# Redesigning a nanobody against a DUF5615 domain-containing protein

The target was a DUF5615 domain-containing protein from Cyanophyceae.

Target sequence: MKIRFQADSDLNQAIVTGILRREPTVDFQTSNVANLSGLSDLEVLTFVARESRVLVSHDQRTMPRYFAEFVVTQTSPSVIIVLQSLSIGEAINSLIKIWQTSEAENWVNRIAYLPI

Starting nanobody, numbered sequentially along the chain: QVQLVESGGGLVQAGGSLRLSCAASGSTFTNPPSGWYRQAPGKERELVAAIFGSEGTKYYADSVKGRFTISRDNAKNTVYLQMNSLKPEDTAVYYCAAFILSLGQLYWGQGTQVTVSS

The two are predicted to dock like this:
Amino acid sequence: MKIRFQADSDLNQAIVTGILRREPTVDFQTSNVANLSGLSDLEVLTFVARESRVLVSHDQRTMPRYFAEFVVTQTSPSVIIVLQSLSIGEAINSLIKIWQTSEAENWVNRIAYLPI
Amino acid sequence: QVQLVESGGGLVQAGGSLRLSCAASGSTFTNPPSGWYRQAPGKERELVAAIFGSEGTKYYADSVKGRFTISRDNAKNTVYLQMNSLKPEDTAVYYCAAFILSLGQLYWGQGTQVTVSS
Repeated sequence: MKIRFQADSDLNQAIVTGILRREPTVDFQTSNVANLSGLSDLEVLTFVARESRVLVSHDQRTMPRYFAEFVVTQTSPSVIIVLQSLSIGEAINSLIKIWQTSEAENWVNRIAYLPI
Repeated sequence: QVQLVESGGGLVQAGGSLRLSCAASGSTFTNPPSGWYRQAPGKERELVAAIFGSEGTKYYADSVKGRFTISRDNAKNTVYLQMNSLKPEDTAVYYCAAFILSLGQLYWGQGTQVTVSS
């Protein structure tokens, strides 16, 4: 199955819009549509697990720890951390490449960082 | 290379006790979130207990509360499951799991058999 993405509330929206402009068939849900504002990291992880979406976030500070604890007790469709130092264009390229070259089934209980 | 190795399983009579150990080898890890699962024949693997964070916050399945205790010894890089008042329904293969953040993945041990006779 193709990966379905979820933008965390802190993800730069230019990344989401840039991906959809280049690849309109990507299923990339915005944080506004999912109503993620104000949710804790654990609540966000619970939401994306229920929705079978890979979370894309800029939160390298607290999300990794909460994710590590989450996956010991629950299955997660994984998290991708986009470091703030990565340009919007490079983030778009990397996420499109992940979408093109991997499947949702390859993203179970993993955390990955961009740039690789 | 990270390996998780369970030990301490065996055959025990109902009401008895066992202590399972899960030793991580190949590297030293600081307080990785860890847990114990079990799988009985024909059933899905189920979470039994977990231990999180440097403060050692613990979770237990309802079926084992008050009978099982999870703990860890960071100096030995080992997680334990003390199982008291064992019942035949506790019979299963017990697996440890730990999330190694630097590798971004959840790791599993090979499992250790626990058999509780009535």

All structures and outcomes here are computed predictions, and none was checked by experiment.

## CDR2, CDR3 and the target helix

The first mutant swapped F to W at position 52, F to I at 99, L to P at 101 and Q to L at 105. The binder's F52 had rested on target E69, V72 and T73, and its F99 on target F67, A68, V71 and I111. Its L101 had met target P64, while Q105 only grazed target N109 and R110.

According to the prediction, this mutant bound far worse than the parent (the best design so far, here the starting one). No reliable pose emerged, so the contacts could not single out a cause.

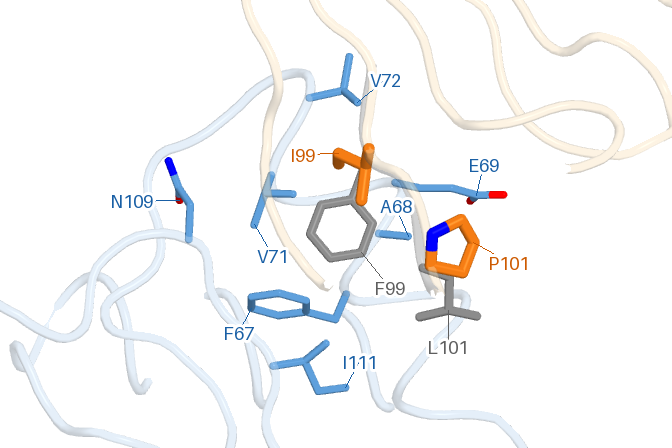
F to I at 99 and L to P at 101, overlaid on the parent's pose, with old side chains gray, new ones orange and target residues, including F67 and I111, blue. Only one of the repeated predictions is pictured each time, with dashes for its possible hydrogen bonds; the text goes by what most predictions agree on, which may be fewer bonds.

Swapping F to L at both 52 and 99 removed the same two rings from the target helix: probably a large impairment. L52 kept its partners, but L99 lost target I111. The binder's L101 gained target A68, and L106 lost target V72. Leucine was perhaps too small to span both the helix and the strand carrying I111.

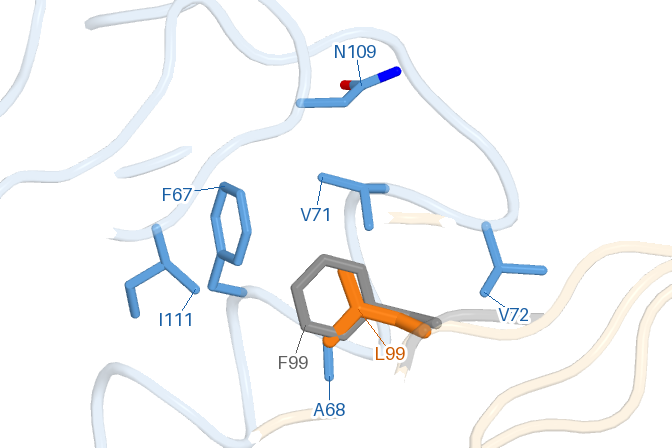
F to L at 99, beside target F67, A68, V71 and I111.

Next came F to Y at position 99 and G to I at 104, where glycine had made a backbone-to-backbone hydrogen bond with target I111. Modelled in complex, this seemed a much weaker binder. The bond disappeared, Y99 lost I111, and I104 only brushed target I111 and Y113. F52 also lost target V72, and L101 moved from target P64 to A68. The bond may depend on glycine's unusual backbone freedom.

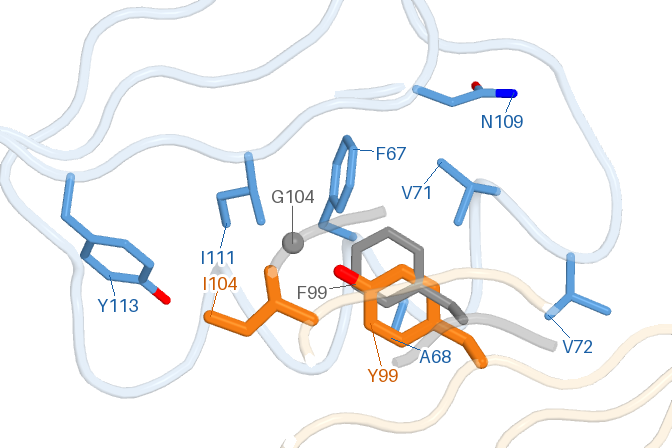
F to Y at 99 and G to I at 104, near target F67, I111 and Y113.

P to W at position 33, which had sat against target A68 and E69, was paired with F to L at 99. The pair was expected to lower affinity sharply. The model could not place the binder with confidence; tryptophan may have crowded the helix.

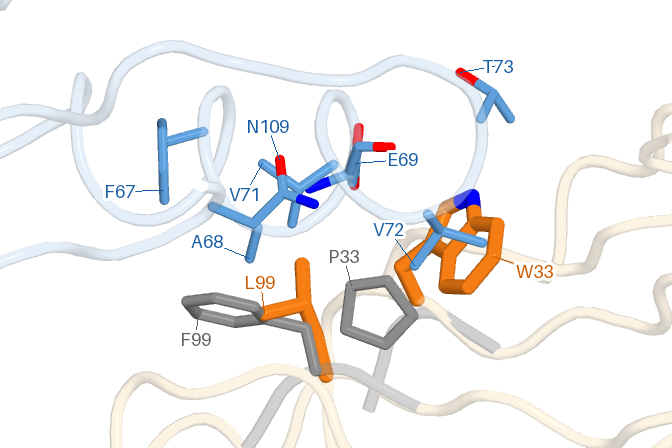
P to W at 33 and F to L at 99, overlaid on the parent's pose near target A68 and E69.

F to I at position 99 and L to P at 101 then returned on their own, replacing the partners of target F67 and P64. The model expected binding to fall steeply and found no convincing pose. Losing the ring, constraining CDR3 with proline, or both could explain it.

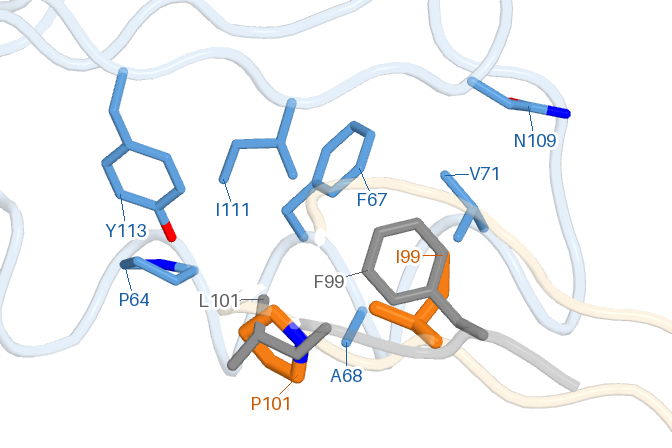
F to I at 99 and L to P at 101, near target P64, F67 and I111.

## CDR1 and position 101

Another mutant swapped P to R at position 33, against target A68 and E69, and G to M at 35, which had skimmed target V72. Its predicted interface was likely far worse than the parent's, and its pose was uncertain. Arginine can pair with glutamate, but two long side chains may not have fitted here.

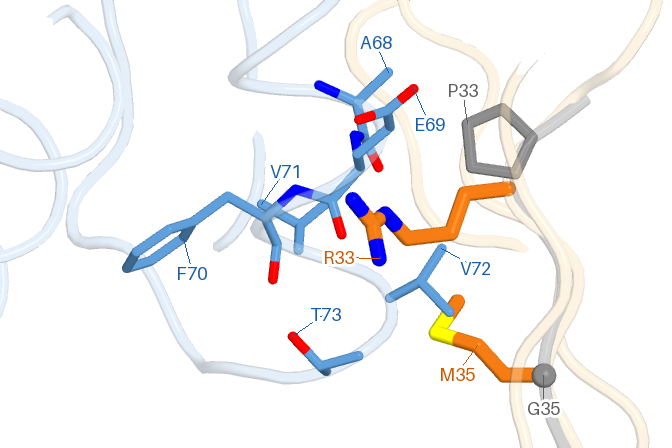
P to R at 33 and G to M at 35, overlaid on the parent's pose near target E69 and V72.

N to S at position 31, which had no lasting target contact, came with L to Y at 101, which had touched target P64. According to the prediction, this mutant bound better, and it became the parent. S31 stayed out of contact, while Y101 lay against target R65 and A68. An aromatic ring suits arginine's long, positively charged side chain, making tyrosine the likelier contributor, though neither swap was tested alone.

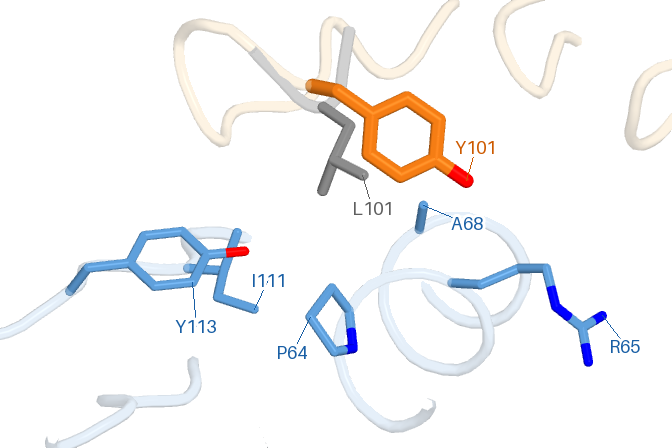
L to Y at 101, beside target P64, R65 and A68.

## CDR3 along the target strand

The following mutant swapped F to T at position 52, G to Q at 53, F to L at 99 and G to E at 104. That replaced both phenylalanines on the helix, a glycine grazing target E69 and the glycine bonded to target I111. The prediction was a probable severe impairment. No dependable pose remained, plausibly because several anchors changed together.

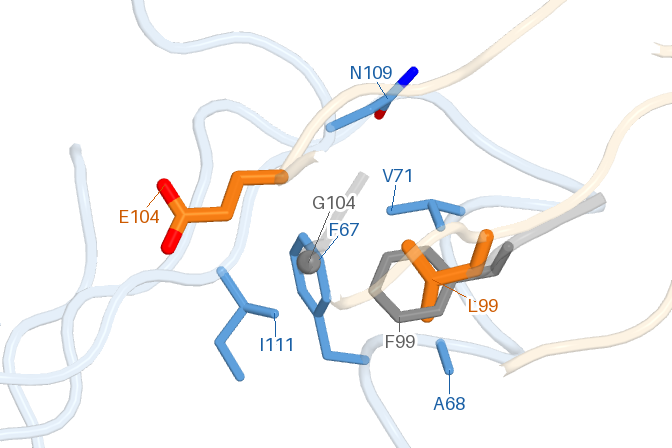
F to L at 99 and G to E at 104, overlaid on the parent's pose near target F67 and I111.

G to V at position 104, the partner of target I111, was combined with L to R at 106, which in this parent touched target V71, V72 and N109. The modelled mutant looked a far weaker binder and had no settled pose. Valine may have strained the backbone, while arginine would bring charge to a largely nonpolar patch.

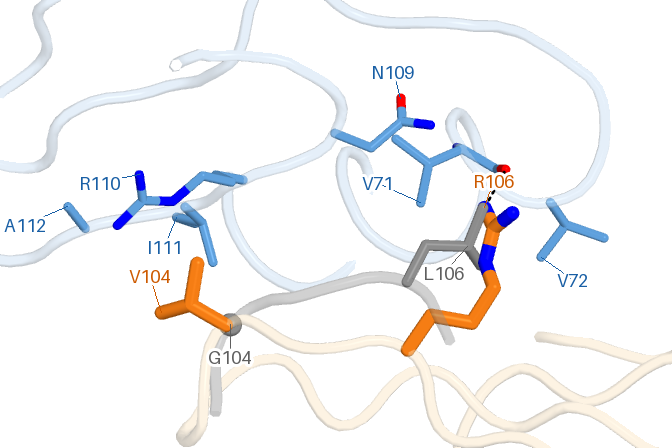
G to V at 104 and L to R at 106, near target V71, V72 and I111.

Then came S to R at position 34, G to S at 35, G to A at 53 and Q to F at 105. The first two had grazed target V72 and the third target E69, while Q105 had leaned on target R110. These swaps were expected to lower affinity. F105 kept R110, S35 and A53 stayed marginal, and R34 made no stable contact. The binder's L47 gained target V72 and Y101 gained target P64, but L106 lost both target valines, which perhaps mattered more.

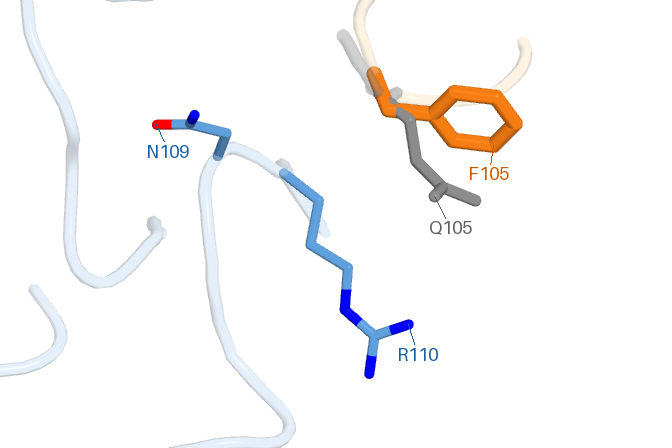
Q to F at 105, beside target N109 and R110.

F to Y at position 99 and G to F at 104 changed both partners of target I111. The model expected binding to fall. F104 settled against target I111 and Y113, but the backbone bond was gone, Y99 lost I111, and Q105 lost target R110. The new packing apparently could not repay those losses.

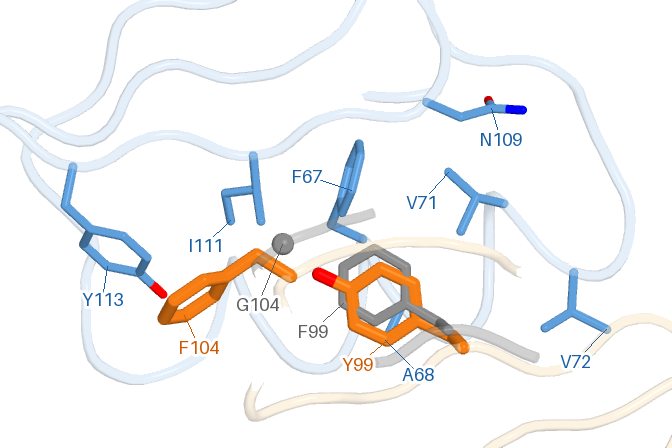
F to Y at 99 and G to F at 104, near target I111 and Y113.

## Side chains facing the helix

S to G at position 34, on the fringe of target V72, accompanied F to E at 99, amid target F67, A68, V71 and I111. The computed interface was likely much worse than the parent's, with no trustworthy pose. Burying a carboxylate among those nonpolar residues would probably be costly.

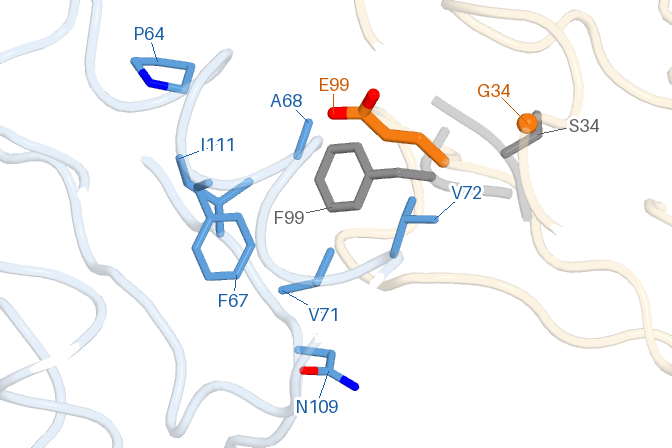
S to G at 34 and F to E at 99, overlaid on the parent's pose near target F67 and V72.

The next mutant swapped A to F at position 50, which had brushed target V72 and T73, and Y back to L at 101, against target R65 and A68. According to the prediction, it bound far worse. Its placement was unresolved. Since the starting design had tolerated L101, crowding by F50 was a reasonable suspect.

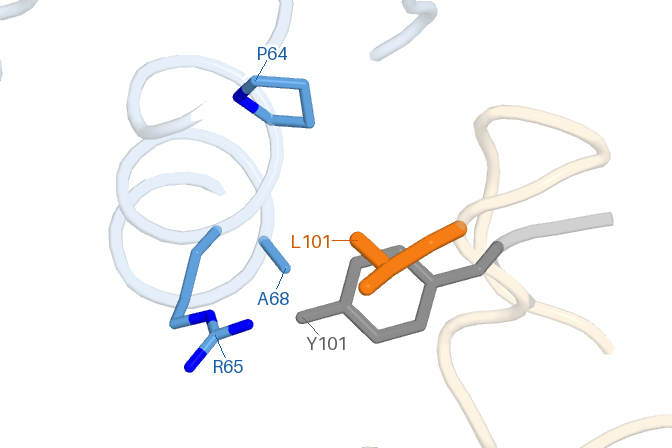
Y to L at 101, beside target P64, R65 and A68.

F to P at position 52, G to P at 53, Y to S at 101 and L to A at 106 altered contacts from target R65 to T73, plus N109. A large impairment was the probable result, and the model offered no firm pose. Three large side chains were gone, and consecutive prolines may have distorted CDR2.

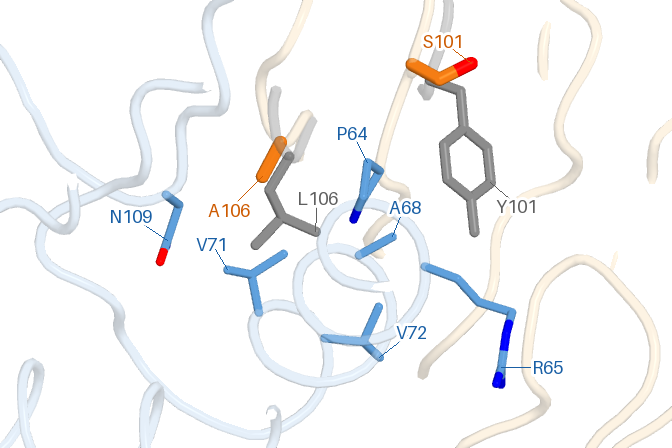
Y to S at 101 and L to A at 106, overlaid on the parent's pose near target R65 and V71.

F to L at position 52 and F to Y at 99 revisited the two phenylalanines on the helix. Modelled with the target, this seemed a weaker binder. L52 lost target T73, Y99 lost target I111, and Q105 lost target R110. Tyrosine's hydroxyl may fit poorly in this nonpolar site.

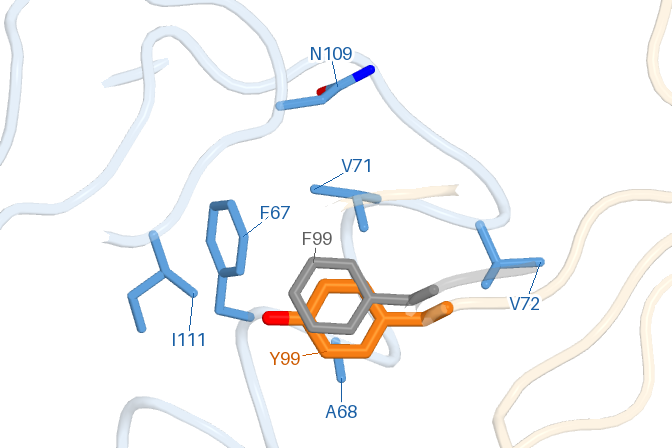
F to Y at 99, beside target F67, V71 and I111.

## The rim and core of the interface

S to A at position 102 and L to F at 103 changed two CDR3 residues with no persistent target contact. The swaps were expected to raise affinity, and both were carried forward. Neither new residue engaged the target, so the contacts did not explain the gain.

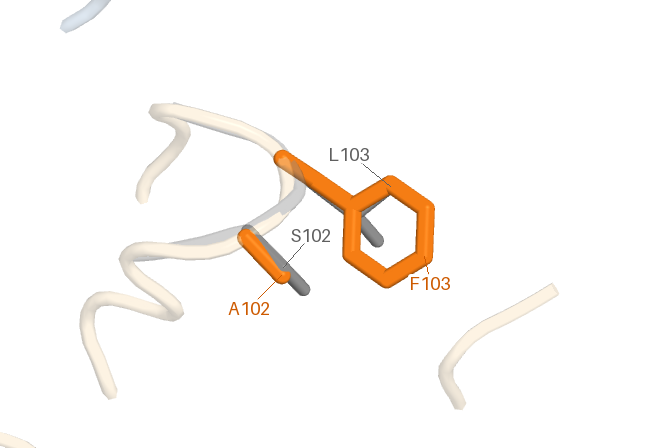
S to A at 102 and L to F at 103, with no target residue near enough to draw.

A CDR1 mutant swapped T to S at position 30, S to D at 31, P to D at 32 and S to A at 34. Only S34 had reached the target, lightly, at V72. The model expected binding to rise, and this became the parent. The swapped positions gained no contacts, but the binder's P33 now also met target V72, suggesting that the loop had settled differently.

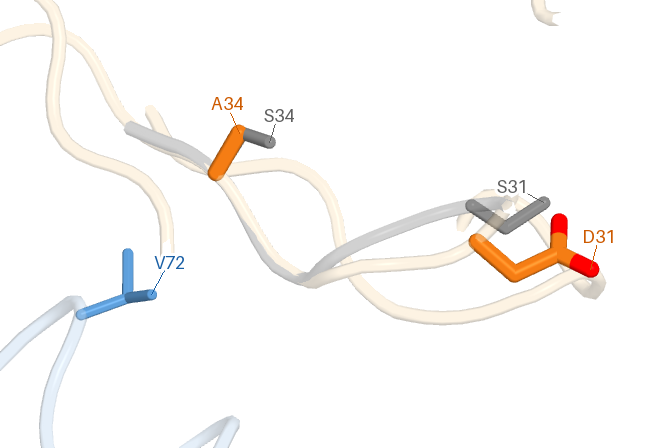
S to D at 31 and S to A at 34, with target V72.

F to Y at position 52 and F to L at 99 replaced the rings covering the target helix and I111. The predicted interface was likely far worse than the parent's. The binder adopted another pose, with Y52 on target L86 and P115 and L99 on target A112, suggesting that the original site no longer held it well.

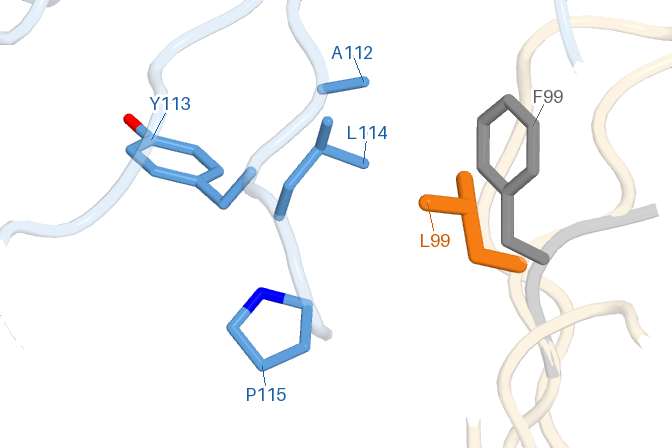
F to L at 99 near target A112 and P115, with the parent overlaid on the mutant's pose.

E to L at position 55, which had no regular target contact, came with F to L at 99, the ring spanning helix and strand. According to the prediction, this mutant bound far worse. The pose changed again, with L99 on target A112 and L55 still out of contact. Losing the ring seemed the likelier cause.

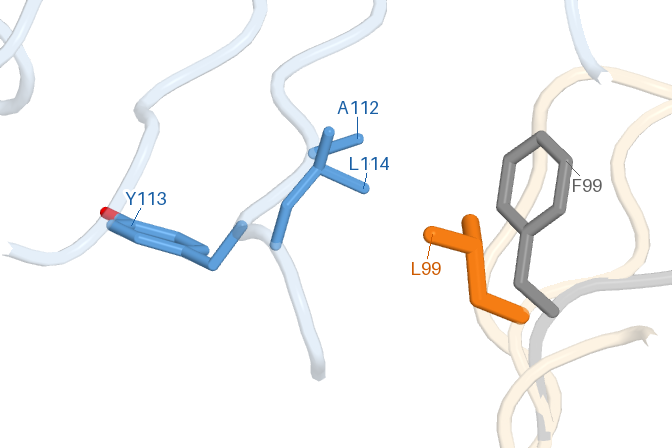
F to L at 99 near target A112, Y113 and L114, with the parent overlaid on the mutant's pose.

## The whole interface

The best design was the CDR1 mutant carrying S30, D31, D32 and A34 along with the earlier Y101, A102 and F103. It was predicted to bind far better than the start, with a confidently modelled interface.

Final sequence: QVQLVESGGGLVQAGGSLRLSCAASGSTFSDDPAGWYRQAPGKERELVAAIFGSEGTKYYADSVKGRFTISRDNAKNTVYLQMNSLKPEDTAVYYCAAFIYAFGQLYWGQGTQVTVSS

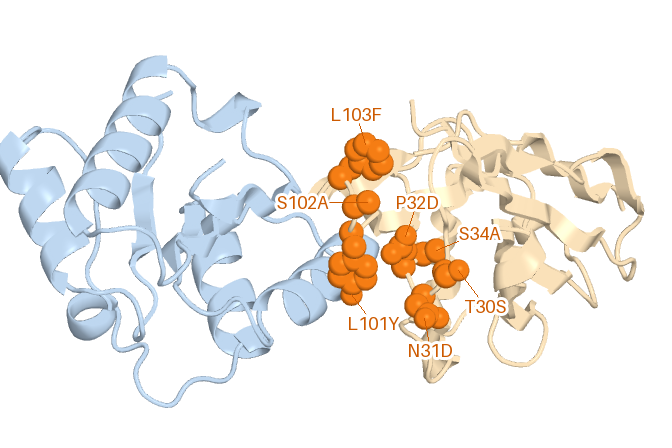
The final complex, with the target pale blue, the binder pale orange and side chains that differ from the start as orange spheres.

The predictions favored a mostly nonpolar binder face over the target helix: F99 bridging to target I111, F52 on target E69, V72 and T73, Y101 on target R65 and A68, and L106 on target V71 and V72. The binder's compact P33 and framework L47 added packing, while its Y37 hydrogen-bonded to the backbone of target V72. CDR3 also made backbone bonds from G104 to target I111 and from L106 to target N109, with Q105 against target R110.

They favored keeping phenylalanine at 52 and 99 and glycine at 104, and avoiding bulk at 33, 35 and 50, charge at 99 and 106, and new prolines at contact positions. No swap was tested alone, so these preferences are inferences. The predicted gains came from mutants that preserved this core while adding an aromatic ring at 101 or adjusting neighbouring loop residues.